Mutating a nanobody against the MSP domain of human motile sperm domain-containing protein 2

The target is the MSP domain of human motile sperm domain-containing protein 2: LLHISPAEELYFGSTESGEKKTLIVLTNVTKNIVAFKVRTTAPEKYRVKPSNSSCDPGASVDIVVSPHGGLTVSAQDRFLIMAAEMEQSSGTGPAELTQFWKEVPRNKVMEHRLRCHTV

The starting nanobody, numbered sequentially rather than by an antibody scheme, is: QWQLVESGGGLVQAGGSLRLSCTASGFTSSPHWMGWYRQTAGNEREWVALIARSGFTLYADSVKGRFTISRDNAKNTVYLQMNSLKPEDTAVYYCTAEGYDPSRGRFVKYWGQGTPVTVSS

Co-folded model of the target and the binder:
Amino acid sequence: LLHISPAEELYFGSTESGEKKTLIVLTNVTKNIVAFKVRTTAPEKYRVKPSNSSCDPGASVDIVVSPHGGLTVSAQDRFLIMAAEMEQSSGTGPAELTQFWKEVPRNKVMEHRLRCHTV
Amino acid sequence: QWQLVESGGGLVQAGGSLRLSCTASGFTSSPHWMGWYRQTAGNEREWVALIARSGFTLYADSVKGRFTISRDNAKNTVYLQMNSLKPEDTAVYYCTAEGYDPSRGRFVKYWGQGTPVTVSS
């Protein structure tokens, strides 16, 4: 459904602006809109933007992940990307995505797990 | 098949500068992530810097402010400008790229052969 980069580990580093963060790139290689959401084992530690959205056919979406100020990335932290095709959709707003996730069959959901690299 | 070729390594005095280059070939599309690791004898490879196709950059704390990563997507080439070099920067520097592998159905990290950098005191 989605091609996900990086494939296995997130590297949190300083950007040119000095902020500590990382980037996940999702690419929709299907002909349908793909709904996705991002979960983590440490939801209060990280800002994930966007964490629940959709990706148009053939498009890519950048997900920015950063720890809240003063908090440290742990090798124990995990991220899960869940994705599914929206073969018939009346929209991709928050309410429509919420209903989609309630109804989507489990066998149609792709899961991809990412670890956190620490020095 | 994917091939990464590094260049630009060598011997330099402390305080000096080097610019590493790495060209990726065999890709059907530009890699999403490219970057650099380094390795000293007897140690695991250490992450140095990464750059996304969009130009988004990440640096390890040990090199922030001294090293600058950049890329030319048209040439599938990544660069590492290393300034204010220290003897502890001595290592073999490896280029990496994360490219899609159709046979595995996912992105895979590819590595170059390495280019040695020696920083003398």

All structures and changes in binding described here are computed predictions, and none has been measured at the bench.

The first design carries H32I/E98H, and computed binding goes up slightly. In CDR1, His32 rests against target Ser5, whereas Ile32 finds a hydrophobic partner in target Val25. In CDR3, His98 keeps the glutamate's hydrogen bond to target Ser5 but gives up its contacts with Pro6 and the Ala7 backbone. Either mutation could supply the gain, and this becomes the working design.

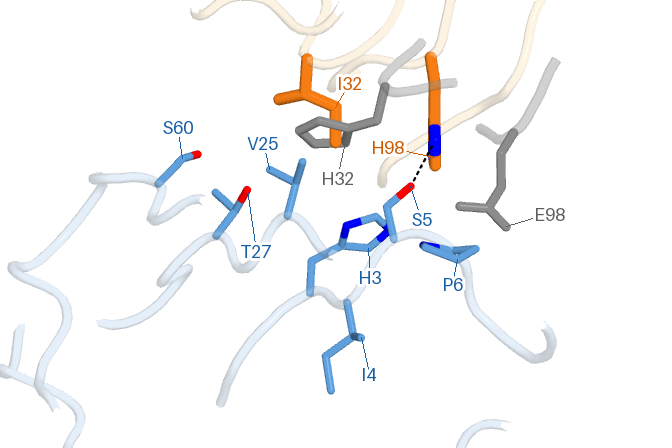
H32I/E98H near target Ser5, Pro6 and Val25, with old side chains in gray, new ones in orange and target residues in blue. Each close-up shows one of several predicted models, with close polar atoms joined by dashes; the text counts only contacts that most of the models share.

With I32D/W33R/H98E, the predicted effect is neutral. Asp32 stays against target Val25 and adds a hydrogen bond to Thr27. Arg33 bonds to the backbone of target Leu23, replacing the tryptophan's packing on Leu23 and Val25 and its bond to Ser5. Glu98 holds target Ser5 as the histidine does. Polar gains may offset lost packing, and nothing is carried forward.

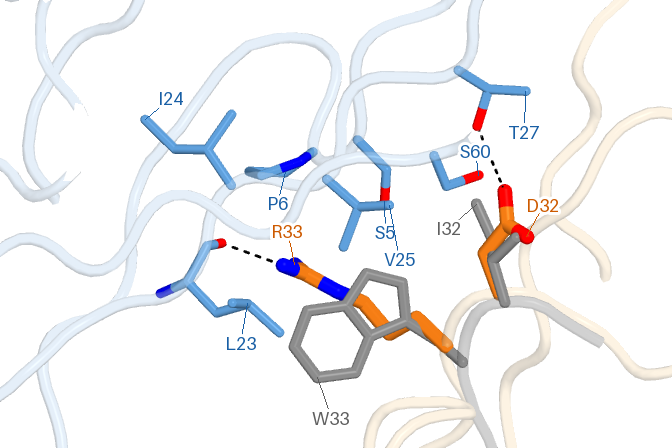
W33R and I32D beside target Leu23, Val25 and Thr27.

S54K/L58F/Y59Q, all in CDR2, is far inferior by the score and is dropped. The complex cannot be modelled reliably, so only the old contacts offer clues. Ser54 hydrogen-bonds to target Asp62, Leu58 fits against target Gly13, Lys21 and Thr22, and Tyr59 lies along target Ser14 to Glu16. Disturbing any of these could be responsible.

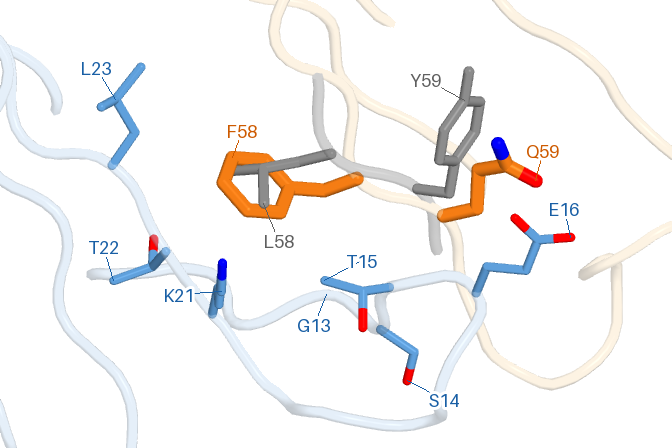
L58F/Y59Q with target Gly13 to Glu16 and Lys21 to Leu23.

Next comes Y59T/F107N, and computed binding goes down. Thr59 preserves the main-chain hydrogen bond to target Ser14 but loses the tyrosine's contacts with Thr15 and Glu16. In CDR3, Asn107 exchanges aromatic packing on target His3 and Thr27 for a bond to the Ile4 backbone. Small polar groups probably cannot replace the surface that two rings cover, and the working design stands.

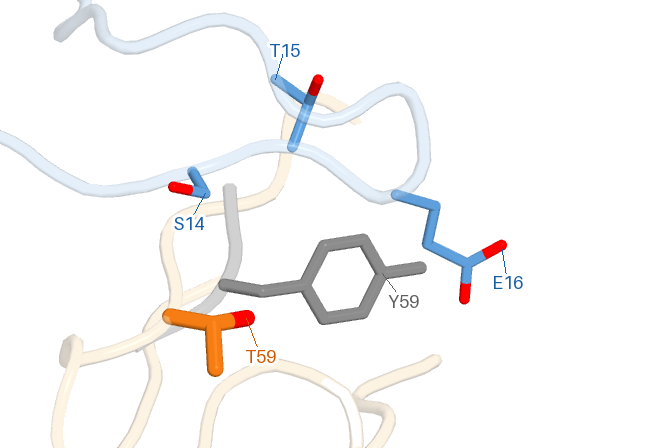
Y59T alongside target Ser14, Thr15 and Glu16.

W33R/F107Y has a slightly positive predicted effect. Arg33 gives up the tryptophan's hydrophobic contacts but hydrogen-bonds to target Ser5 and to the backbones of both Ser5 and Leu23, a natural job for a long side chain with several donors. Tyr107 retains the ring's contacts with target His3 and Thr27 and extends to Val29. Both mutations are kept.

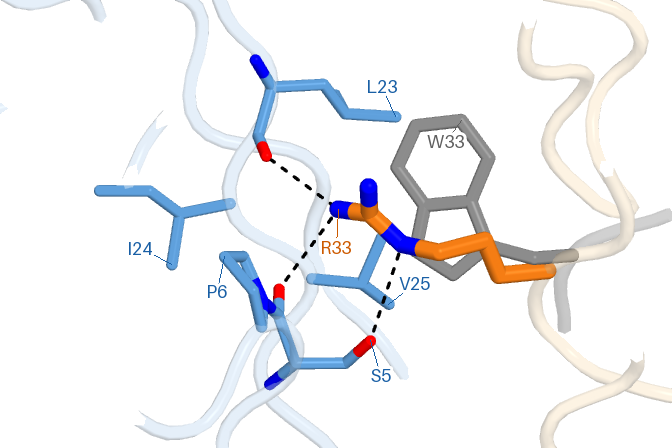
W33R among target Ser5, Pro6, Leu23 and Val25.

On adding L58I/H98E/Y100F, computed binding goes up sharply. Ile58 keeps the leucine's contacts with target Thr15, Lys21 and Thr22 and adds Gly13 and Ser14, suggesting that its branching suits these strands. Glu98 hydrogen-bonds to target His3 and Ser5, as His98 does, while neither ring at binder position 100 makes a lasting contact. Ile58 offers the most visible explanation, but its share is not isolated. All three enter the working design.

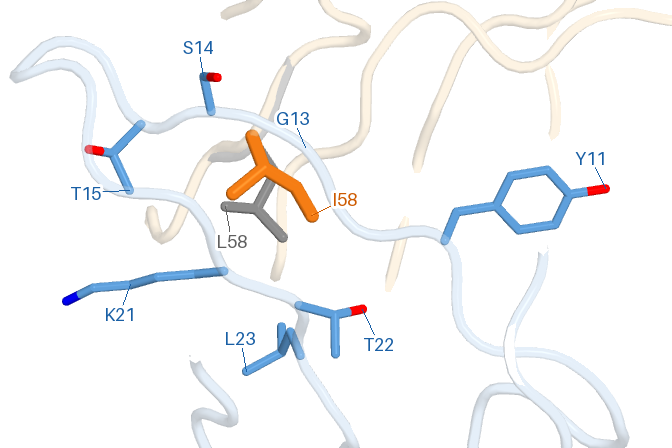
L58I with target Gly13, Ser14, Thr15, Lys21 and Thr22.

For I32Q/T57A, the predicted effect is strongly negative. Gln32 leaves the isoleucine's partner, target Val25, to lie on Ser5 and bond to Thr27. Binder position 57 only grazes the target with either side chain. Elsewhere in CDR2, Ser54 loses target Asp62 and Phe56 loses target Lys21 and Val64, so the loop may be seated differently. The pair is set aside.

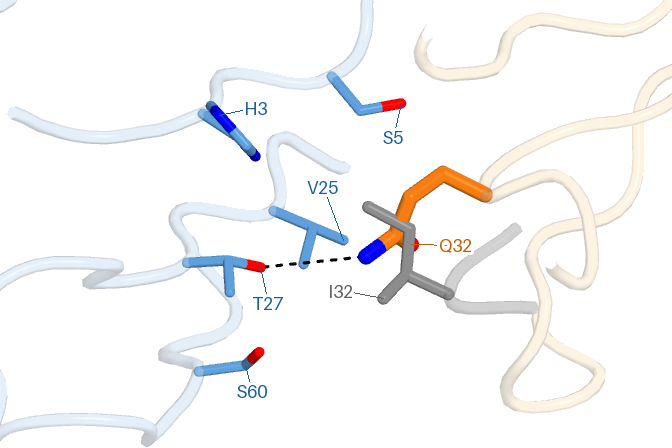
I32Q near target Ser5, Val25 and Thr27.

R33I/T57A leaves computed binding essentially unchanged and is not adopted. Ile33 replaces the arginine's hydrogen bonds with packing against target Val25, apparently a fair exchange. Ala57 again sits at the fringe, and its presence in a neutral design points toward Gln32 as the likelier cause of the preceding loss.

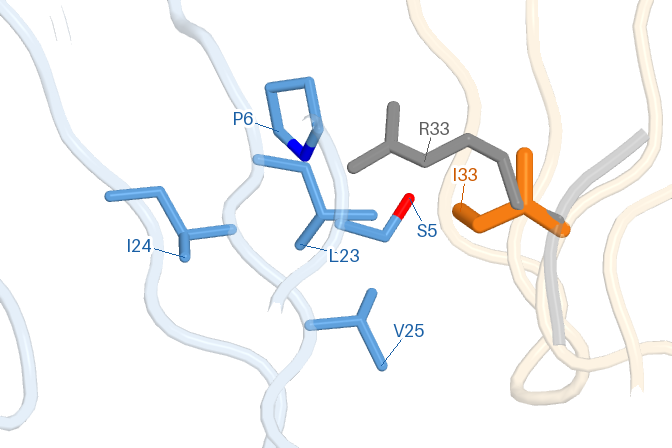
R33I beside target Ser5, Leu23 and Val25.

With S54N/E98A, computed binding goes down steeply, and no dependable binding mode emerges. Alanine cannot make the hydrogen bonds from Glu98 to target His3 and Ser5, and the larger Asn54 may upset the serine's bond to target Asp62. The two effects cannot be separated, and neither mutation is kept.

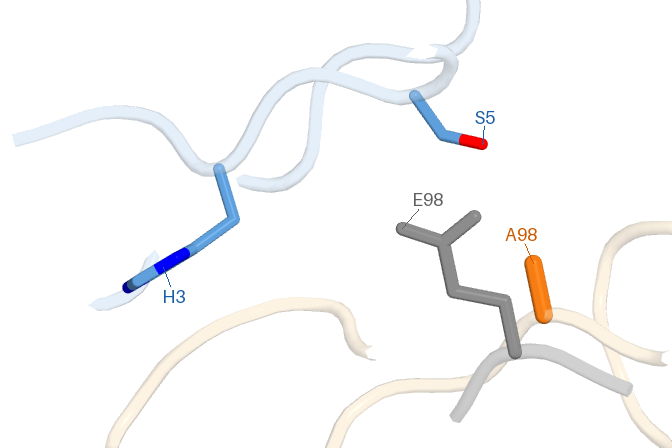
E98A opposite target His3 and Ser5.

The design with I32Q/T57A/G99V is superior by the score. It differs from the I32Q/T57A design only by G99V, so the valine accounts for the turnaround in this background. Yet neither glycine nor valine at this CDR3 position holds a stable contact with the target. Valine restricts the backbone and may act by shaping the loop. Gln32 now keeps the isoleucine's contact with target Val25 while adding Ser5, and Ala57 remains peripheral. The working design takes all three.

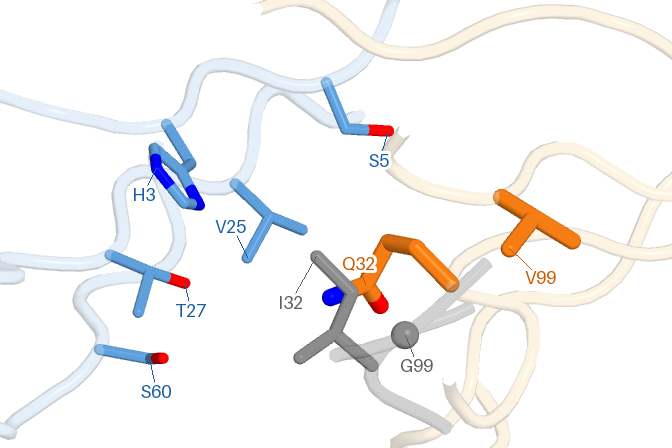
I32Q and G99V with target His3, Ser5, Val25 and Thr27.

S30G/R33P/K109L has a large negative predicted effect and is discarded. Pro33 touches target Ser5 and Val25 but makes none of the arginine's hydrogen bonds. Since Ile33 also lacks them without evident cost, proline's constraint on the CDR1 backbone is a more plausible problem. Binder position 30 has no persistent contact either way, and Leu109 loses the lysine's glancing touch on target Tyr11, though both could contribute.

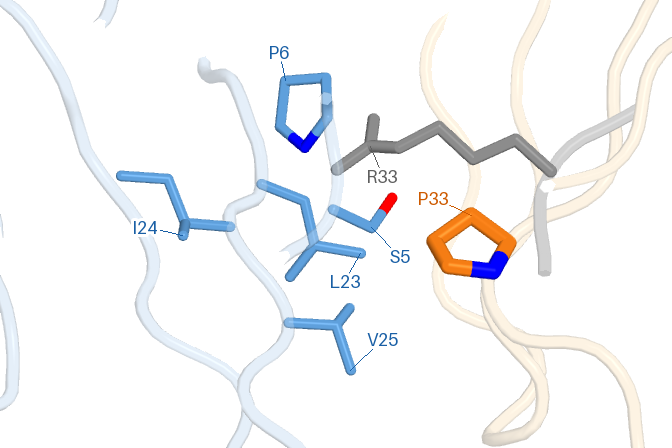
R33P near target Ser5, Pro6, Leu23 and Val25.

After F56K/Y59N/K109L, computed binding goes down. Phe56 spreads across target Lys21, Thr22 and Leu23, and Lys56 keeps only Leu23 of these, though it forms a salt bridge with Asp62. Asn59 retains the main-chain bond to target Ser14 but loses Glu16, and Leu109 again has no regular partner. The new charge pair seems insufficient to repay the lost aromatic contacts, so the working design stays.

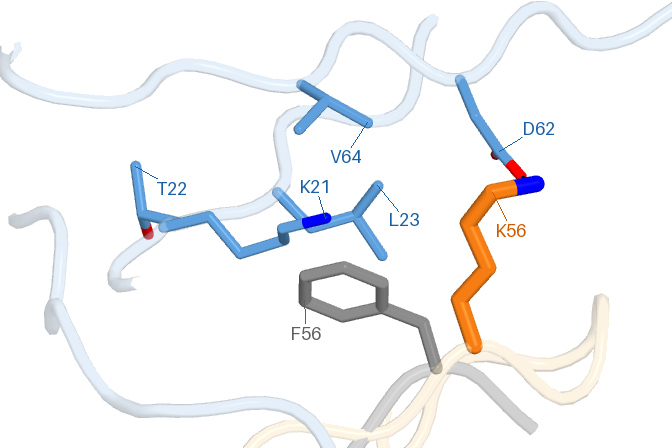
F56K with target Lys21, Thr22, Leu23 and Asp62.

R33F/Y59T/R106N is level with the working design by the score and is not retained. Phe33 substitutes broad packing on target Ser5, Pro6, Leu23 and Val25 for the arginine's hydrogen bonds. Thr59 loses target Glu16, and binder position 106 moves from brushing target Glu8 to brushing Ile4, Ala7 and His112. The added packing may hide a cost from Thr59, or all three may be tolerated.

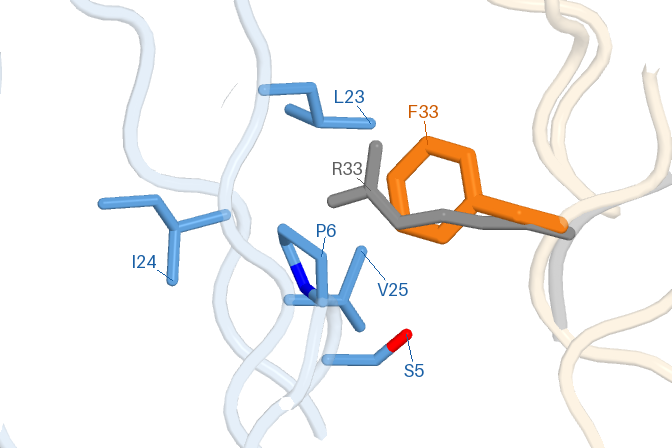
R33F among target Ser5, Pro6, Leu23 and Val25.

The combination Q32H/I58L/Y107P is far inferior by the score and is rejected. His32 keeps target Ser5 but loses Val25, and Leu58 shifts from target Phe12 and Ser14 toward Lys21 and Thr22. Pro107 touches only target His3, where the tyrosine also covers Ile4 and Ser5, and it may distort CDR3. Binder Arg33 also loses its bond to the target Ser5 backbone, so the damage may have several sources.

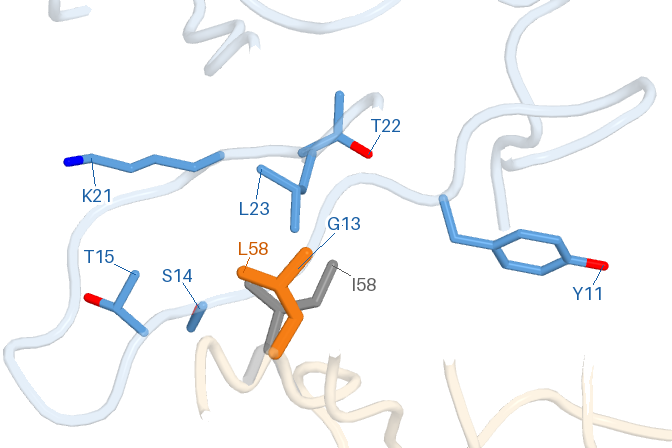
I58L beside target Gly13, Ser14, Lys21 and Thr22.

The best design overall carries H32Q/W33R/T57A/L58I/G99V/Y100F/F107Y, has a confidently modelled interface, and is far superior to the start by the score: QWQLVESGGGLVQAGGSLRLSCTASGFTSSPQRMGWYRQTAGNEREWVALIARSGFAIYADSVKGRFTISRDNAKNTVYLQMNSLKPEDTAVYYCTAEVFDPSRGRYVKYWGQGTPVTVSS

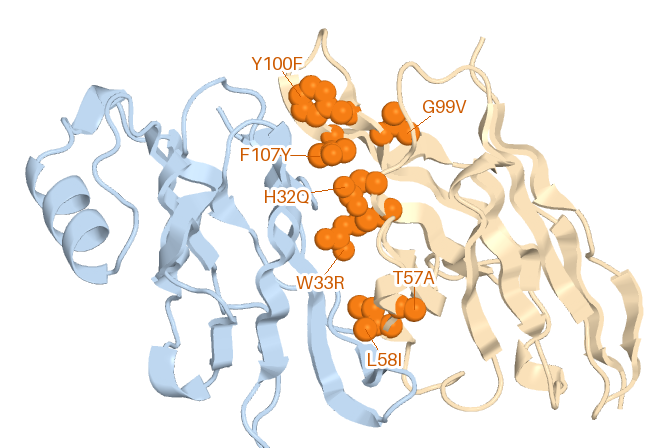
The whole final complex, with the target pale blue, the binder pale orange and side chains that differ from the start as orange spheres.

The predictions favor a binder that covers two neighboring parts of this target. Along target Tyr11 to Glu16 and Lys20 to Leu23, they favor a CDR2 with an aromatic ring at 56, isoleucine at 58 and probably tyrosine at 59, whose main-chain bond survives some substitutions. The framework supports this face through residues never varied here, with Tyr37 and Trp47 on target Tyr11 and Asp61 paired with target Lys20.

Around target His3 to Ala7 and Val25, the favored binder has a hydrogen-bonding glutamate at 98 and aromatic rings at 100 and 107. Position 33 accepts either arginine's hydrogen bonds or hydrophobic packing, while glutamine at 32 is favored only in the company of Val99. The changes to avoid, each seen only alongside other mutations, are proline at 33 or 107, alanine at 98, replacing Ser54, and trading the rings at 56 or 107 for nonaromatic polar side chains.